User: The target is CutA1, a divalent ion tolerance protein, and the binder is an antibody Fv. How does the starting design sit on it?

Target: MTDIVIAQTTVDDEDQAMALARGAVESKLAAGAHIDAPFTAVYWWKSEIETAREWRISYMTTVARLPELEAWVSERHSYEVPQWVTLPVTGGSGAYLSWVVEETTKL

Starting design: VH: QVQLVQSGAEVKKPGASVKVSCKASGYTFTLYRLNWMRQAPGQGLEWMGWIFPGNGRTTYADKFQGRVTFTLDTSISTAYMELSRLRSDDTAVYYCARPDPDSPIAGLLKWGQGTLVTVSS VL: DVVMTQSPLSLPVTLGQPASISCRSSQSLLTSYGARFLHWYLQKPGQSPQLLIYLASNRAWGVPDRFSGSGSGTDFTLKISRVEAEDVGVYYCMQSLNGRSTFGQGTKLEIK

Here is the predicted structure of the unmutated complex.
């Protein structure tokens, strides 16, 4: 297990996706953020099945920064209860993992 | 610099409605939630809800559901809180507030100056 | 909604002495990776509230280091190591879990 985590959320607005991705990286809460091409989401919400066009944001960050990143994203998110999931990074190249730690060190 | 400037004090009669404005500057208005709170004289703060200006989504505290409406005029970067069927216990200072767009700080860093609404017969 | 309970509600303190304010939530404010969705605000007389502590223990910019926050789960504490005259006001805790917020009742700090 490494100290690196991929954290993910989704939004239904491309400009918000960019703002949440850029803002997290600029604040050193993530080393990088990936915005996927839009996709169709199908899910239950308030007793109805909804279909939405969404963008996924995947943050490359550390376990140490994850609490601040979660709060930062949740307070700026357009959804009341957004998707927030984490994927542990079990390994990677030393240079890449070191870069993630370096770029998430507090200013 | 980020600023939130609210409309002036208002005096209303019971049963009326009030609409408080919050004009934002110094950031991209459509990309960040705007929260509304109130504080009755001598009382604590109450959270009323938020609006996301980019798509108009709202969340209202249960206590205010059905009486409060948040709206926007994005062309002038302004949010509005309208509270209907006013009662004397709606007398309060109303605040808008938001997170800081340029920092990792969580919580409501930027607050408007407050708007006193007095409800009296 | 999550209920936030502060104690004490009134806190007279001798200048230069420590002060401690407690905040308890009806539900855990801790997430699986350790985010603690609890914040502290100070409202000085005649002013809008100002953020002091975010995520239980982080000082906002410009907040003196005599202010510290601690706690987790349902129990949180704000401490002032040496109260100064400028610290007079009402202190509020606020939870922000799950996109909805609740304030505590407030603690009025006064110099006695």
């Amino acid at each position: 297990m490494t100290d690196i985590v991929i954290a993910q959320t989704t939004v239904d607005d491309e400009d918000q996706a960019m703002a949440l991705a850029r803002g997290a990286v600029e604040s050193k809460l993530a080393a990088g953020a990936h915005i996927d091409a839009p996709f169709t989401a199908v899910y239950w919400w308030k007793s109805e099945i909804e279909t939405a066009r969404e963008w996924r944001i995947s943050y490359m960050t550390t376990v140490a920064r994850l609490p601040e990143l979660e709060a930062w994203v949740s307070e700026r998110h357009s959804y009341e209860v957004p998707q927030w999931v984490t994927l542990p990074v079990t390994g990677g190249s030393g240079a890449y993992l070191s870069w993630v730690v370096e770029e998430t060190t507090k200013l | 610099q980020v600023q939130l400037v609210q409309s002036g004090a208002e005096v209303k009669k019971p049963g009326a409605s009030v609409k408080v404005s919050c004009k934002a500057s110094g950031y991209t208005f459509t990309l960040y939630r705007l929260n509304w709170m109130r504080q009755a004289p001598g009382q604590g703060l109450e959270w009323m809800g938020w609006i996301f200006p980019g798509n108009g989504r709202t969340t209202y505290a249960d206590k205010f559901q059905g009486r409060v409406t948040f709206t926007l005029d994005t062309s002038i970067s302004t949010a509005y809180m309208e509270l209907s069927r006013l009662r004397s216990d709606d007398t309060a200072v109303y605040y808008c507030a938001r997170p800081d767009p340029d920092s990792p700080i969580a919580g409501l860093l930027k607050w408007g100056q407050g708007t006193l609404v007095t409800v009296s017969s | 909604d999550v209920v936030m309970t502060q104690s004490p509600l009134s806190l007279p303190v001798t200048l230069g002495q420590p002060a401690s304010i407690s905040c308890r939530s009806s539900q855990s404010l801790l997430t699986s990776y350790g985010a603690r969705f609890l914040h502290w605000y100070l409202q000085k007389p005649g002013q809008s509230p100002q953020l002091l502590i975010y995520l239980a223990s982080n000082r906002a910019w410009g907040v003196p280091d005599r202010f510290s926050g601690s706690g987790s789960g349902t129990d949180f504490t704000l401490k002032i190591s040496r109260v100064e005259a400028e610290d007079v006001g009402v202190y509020y805790c606020m939870q922000s879990l799950n996109g909805r917020s609740t304030f505590g009742q407030g603690t009025k700090l006064e110099i006695k």

Advisor: All structures and binding outcomes here are computed predictions, not measurements. Numbering is sequential along each chain; binder residues carry VH or VL, and the rest are the target's.

VH R33 hydrogen-bonds to the backbone of S74, H77 and Y79, where a target helix runs into a loop. CDR-H2 covers that loop, CDR-H3 makes backbone hydrogen bonds to the helix, and VL lies along it from L66 to E75. VL R100 forms a salt bridge with E80.

User: What happens with VH P99E and P104W?

Advisor: This CDR-H3 variant ranks far lower than the start. Originally, VH P99 grazes E75 and R76, while VH P104 rests against S27 and L29. The variant cannot be placed reliably, so its contacts are unknown. Losing two prolines may loosen the loop, but neither change is tested alone.

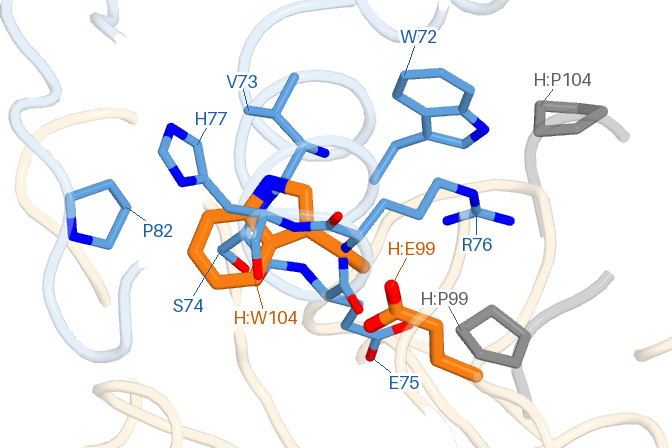
VH P99E and P104W laid onto the earlier pose near W72, E75 and R76, with old side chains gray, new ones orange and target residues blue. Dashes in these pictures mark polar contacts in a single prediction; some don't hold up in repeat predictions, and the text doesn't count them.

User: And VH F52I?

Advisor: Predicted affinity is about level, so the start remains the current lead. In CDR-H2, phenylalanine touches Q16 and S78, whereas the smaller isoleucine reaches only S78. Elsewhere, VH A106 meets A71. The Q16 contact may be dispensable, or that gain may offset it.

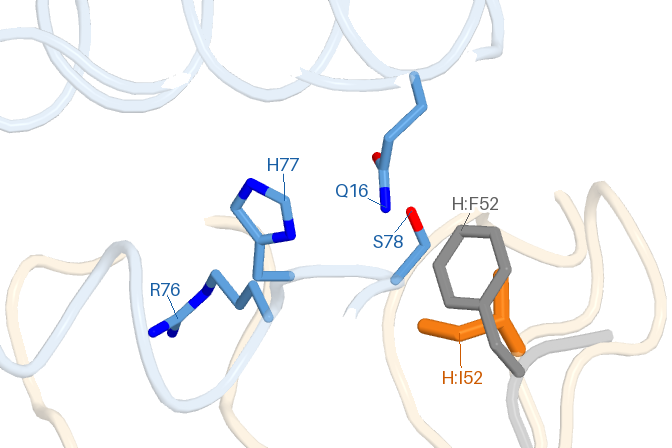
VH F52I beside Q16 and S78.

User: What does VL Y33T do?

Advisor: It outperforms the start in silico and becomes the current lead. The CDR-L1 tyrosine lies against L66 and T86. Threonine gives up T86, keeps L66 and adds a hydrogen bond to E70. Its short side chain probably puts the hydroxyl at a better distance from that carboxylate.

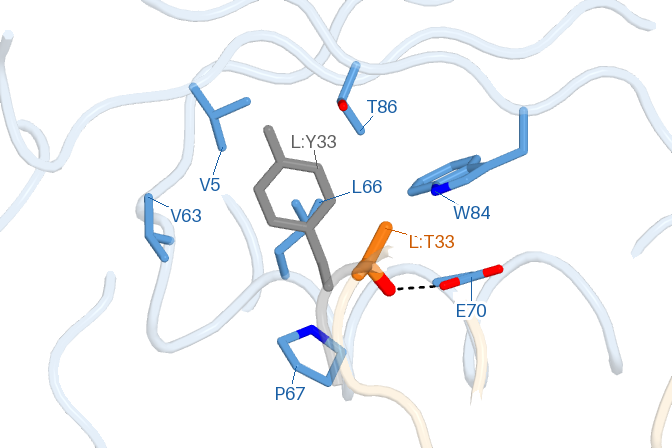
VL Y33T among L66, E70 and T86.

User: How about VH R33Y?

Advisor: Predicted affinity falls sharply. This CDR-H1 arginine leans on E75 and bonds to the backbone of S74, H77 and Y79; with tyrosine, no trustworthy pose emerges. A helix end exposes carbonyl oxygens, which likely suit arginine's positive, branching hydrogen-bond donor far better than a ring with one hydroxyl.

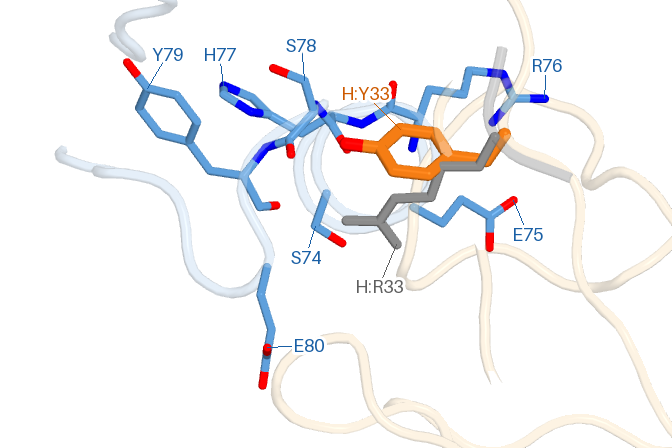
VH R33Y laid onto the earlier pose near S74, H77 and Y79.

User: What comes of VH R57Y with VL T31R?

Advisor: The pair ranks about even with the current lead and is not kept. In CDR-H2, VH Y57 replaces the salt bridge to D12 with a hydrogen bond and lies against D12, S78 and Y79. In CDR-L1, VL R31 makes the opposite trade at E70, from hydrogen bond to salt bridge. Hydrogen bonds from VH I105 to R76 and VL N58 to K106 disappear. The changes could cancel out or each matter little.

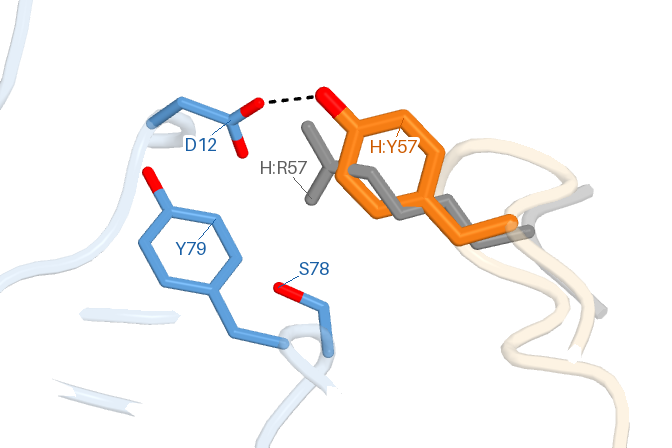
VH R57Y with D12, S78 and Y79.

User: And VH R33K?

Advisor: It is predicted to weaken binding. Lysine keeps the backbone bonds to S74 and H77 and touches E75, R76 and H77, but misses Y79. VH Y32 also leaves R76. Charge alone therefore seems insufficient: arginine's broad guanidinium can span acceptors that a single amino group cannot.

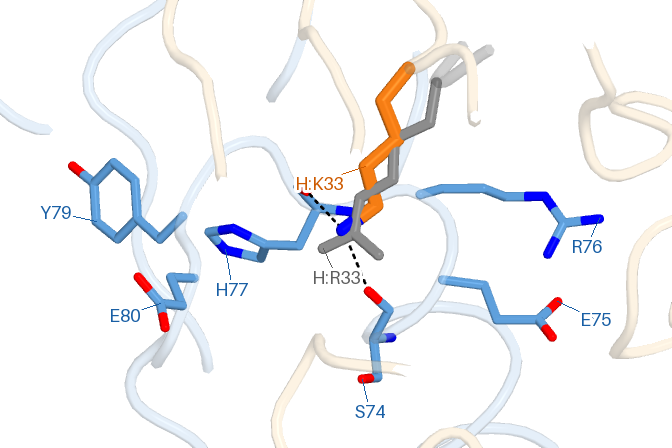
VH R33K near S74, H77 and Y79.

User: How do VL T31Y and T33Y fare?

Advisor: They underperform by a wide margin in silico. Both threonines hydrogen-bond to E70, and neither tyrosine does. VL Y31 still touches E70, while VL Y33 meets V63 and L66 and bonds to T86. The VH I105 bond to R76 and VL N58 bond to K106 also go. Two large rings probably fit poorly around E70, though their shares of the drop are unclear.

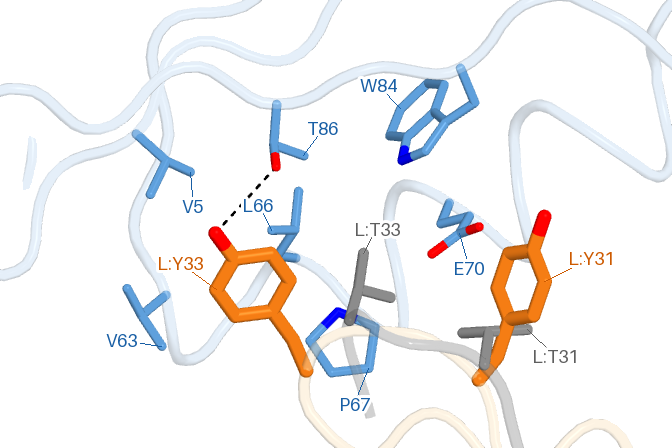
VL T31Y and T33Y around L66, E70 and T86.

User: What about VH W50R?

Advisor: This variant ranks lower. The CDR-H2 tryptophan sits against Y79 and E80, whereas arginine only brushes S74. VL R100 also loses its packing against E80, and VH I105 its bond to R76. Despite the nearby negative charge, this spot seems to prefer a broad ring to another cation.

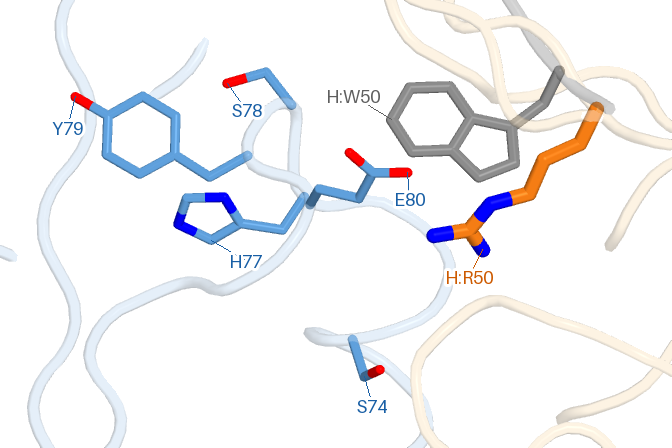
VH W50R beside S74, Y79 and E80.

User: And VH P99Q with D100W?

Advisor: Predicted affinity falls. VH Q99 retains proline's contacts with E75 and R76 and adds a hydrogen bond to the E75 backbone. VH W100 bonds to R76 through its backbone, just as aspartate does. These contacts do not explain the loss; altered CDR-H3 shape or charge might.

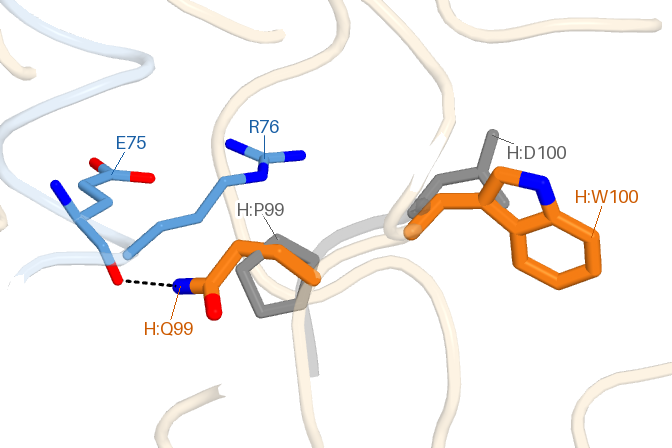
VH P99Q and D100W next to E75 and R76.

User: What do VH A106P and VL T33S do?

Advisor: Together they are predicted to strengthen binding, and both enter the current lead. VH A106 in CDR-H3 only skims A71 and E75, while proline settles against A71. VL S33 keeps threonine's L66 contact and E70 bond, fits closer to E70 and adds a hydrogen bond to W84. A snugger fit or stiffer loop may outweigh the contacts VH loses with L29 and R76, but neither change can take sole credit.

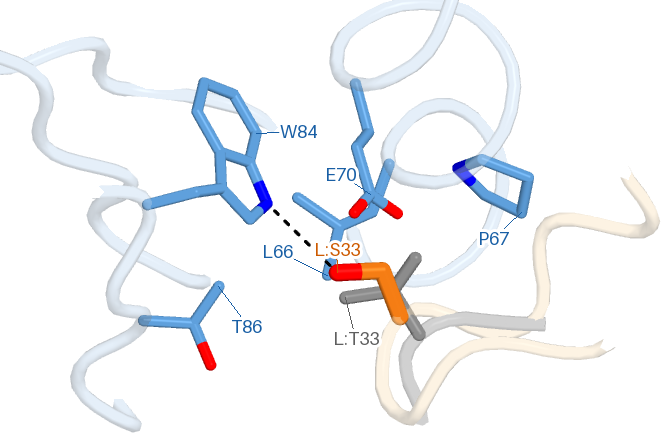
VL T33S among L66, E70 and W84.

User: How about VH S103K with VL G34S?

Advisor: The variant underperforms the current lead in silico. The backbone of VH S103 in CDR-H3 hydrogen-bonds to W72 and R76, which lysine hardly reaches. In CDR-L1, VL position 34 makes only glancing contact with P67 either way. The lost bonds suggest a shifted CDR-H3, although replacing a flexible glycine could also cost something.

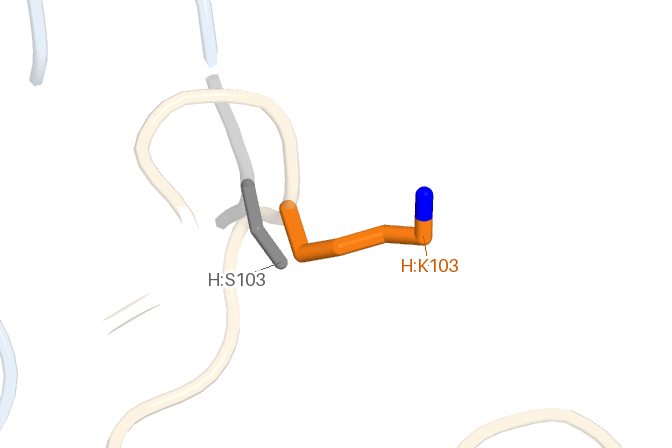
VH S103K, with no target residue close enough to draw.

User: What happens with VH F29D and G54S?

Advisor: Predicted affinity rises, and this becomes the current lead. Neither position, in CDR-H1 and CDR-H2 respectively, touches the target consistently before or after. Elsewhere, VH R33 gains bonds to the backbone of E75 and E80, and VH F52 meets R76. Contacts from VH L31 to D15, VH W50 to Y79 and VH S103 to W72 drop away. The benefit is presumably indirect, perhaps through loop shape.

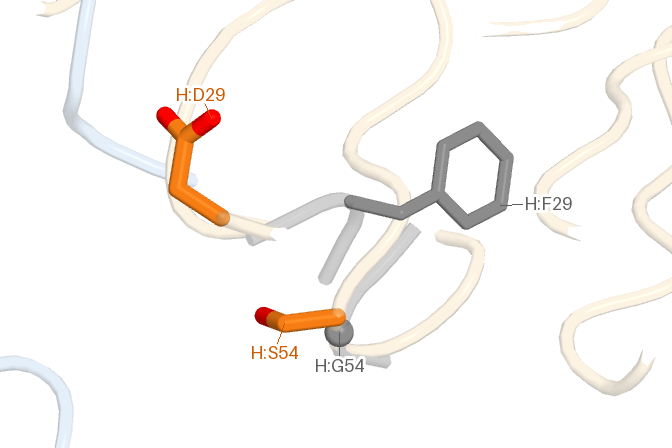
VH F29D and G54S, with the old binder laid onto the new pose and no target residue close enough to draw.

User: And VH F52Y with VL S33I?

Advisor: The ranking hardly moves, so the current lead stays. VH Y52 keeps the ring's contacts with Q16, R76, H77 and S78 and adds a bond to the R76 backbone. VL I33 still touches L66 and E70 but, lacking a hydroxyl, loses the bonds to E70 and W84. VL T31 also releases E70, and VH N55 releases S78. Gains and losses may balance.

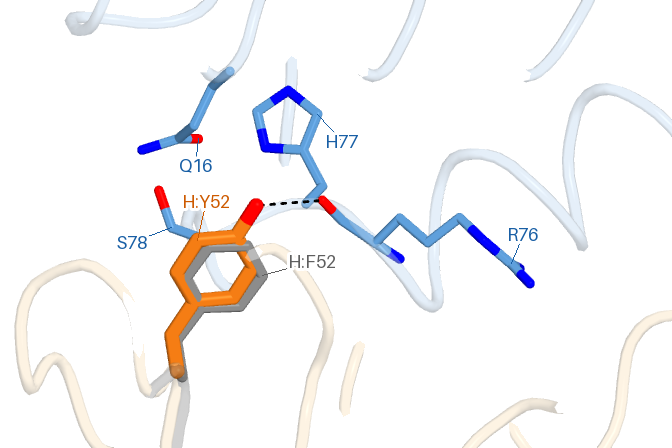
VH F52Y beside Q16, R76, H77 and S78.

User: How do VL A35V and F37N fare?

Advisor: This CDR-L1 pair ranks lower. VL V35 adds E70 to alanine's contact with P67. VL F37 rests on E70 and A71, whereas asparagine makes no lasting contact. VL T31 also loses E70, and VL S33 loses L66. Valine may crowd its neighbours, or the missing ring may matter; this variant cannot separate the two.

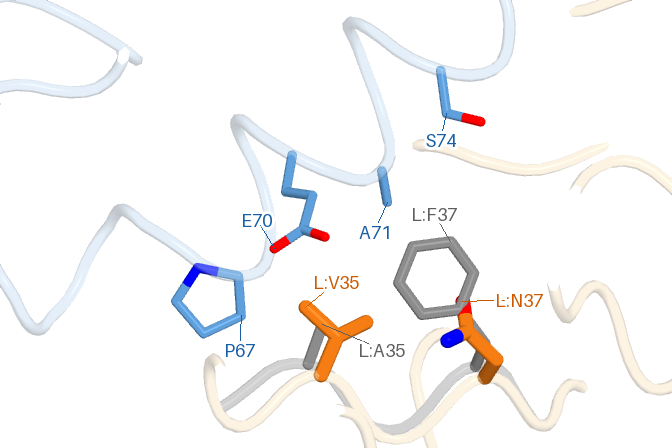
VL A35V and F37N near P67, E70 and A71.

User: What about VH L31N with VL F37N?

Advisor: It ranks higher and becomes the current lead. In CDR-H1, VH N31 touches Q16 and A19, where leucine reaches only Q16. VL N37 again gives up the ring's contacts. VH R33 gains a further bond to S74, while VL S33 loses its bond to E70. A polar amide may suit the surface around Q16, though that change is not isolated. Since VL F37N appears in both a loss and a gain, its own effect is unresolved.

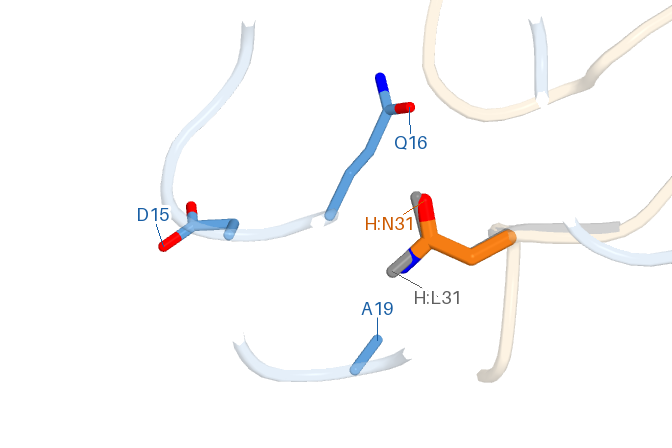
VH L31N beside D15, Q16 and A19.

User: Which design is best overall?

Advisor: That last variant, which ranks far above the start and has a confidently predicted interface. It carries VH F29D, L31N, G54S and A106P, plus VL Y33S and F37N.

Final design: VH: QVQLVQSGAEVKKPGASVKVSCKASGYTDTNYRLNWMRQAPGQGLEWMGWIFPSNGRTTYADKFQGRVTFTLDTSISTAYMELSRLRSDDTAVYYCARPDPDSPIPGLLKWGQGTLVTVSS VL: DVVMTQSPLSLPVTLGQPASISCRSSQSLLTSSGARNLHWYLQKPGQSPQLLIYLASNRAWGVPDRFSGSGSGTDFTLKISRVEAEDVGVYYCMQSLNGRSTFGQGTKLEIK

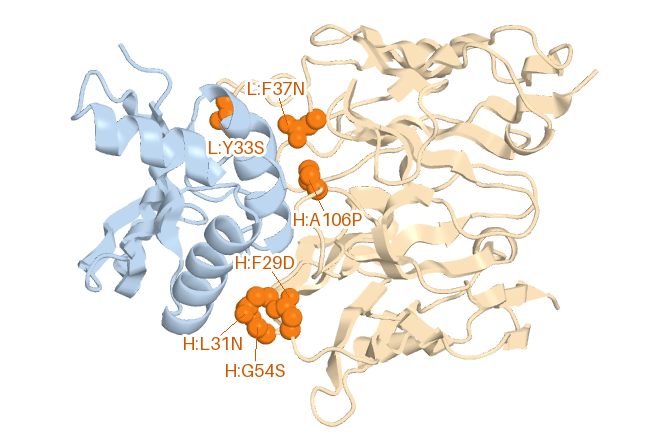
The final complex, with the target pale blue, the binder pale orange and side chains that differ from the start as orange spheres.

User: So what does this target want from a binder?

Advisor: The predictions favor arginine at VH 33, bonding to the backbone between S74 and E80, and tryptophan at VH 50 against E80, which VH T59 and VL R100 also hold. Along the helix, they favor a CDR-H3 with backbone bonds to E75 and R76, in the best design with prolines at VH 99, 104 and 106. Near E70 and W84, small hydroxyl side chains suit VL 31 and 33.

VH 52 is more permissive, VH 57 may be, and a ring at VL 37 is not essential. The predictions argue against lysine or tyrosine at VH 33, arginine at VH 50 and paired tyrosines at VL 31 and 33. Bulkier residues at VH 99, 100, 103 and 104 also look unfavorable, though that evidence comes only from combined changes.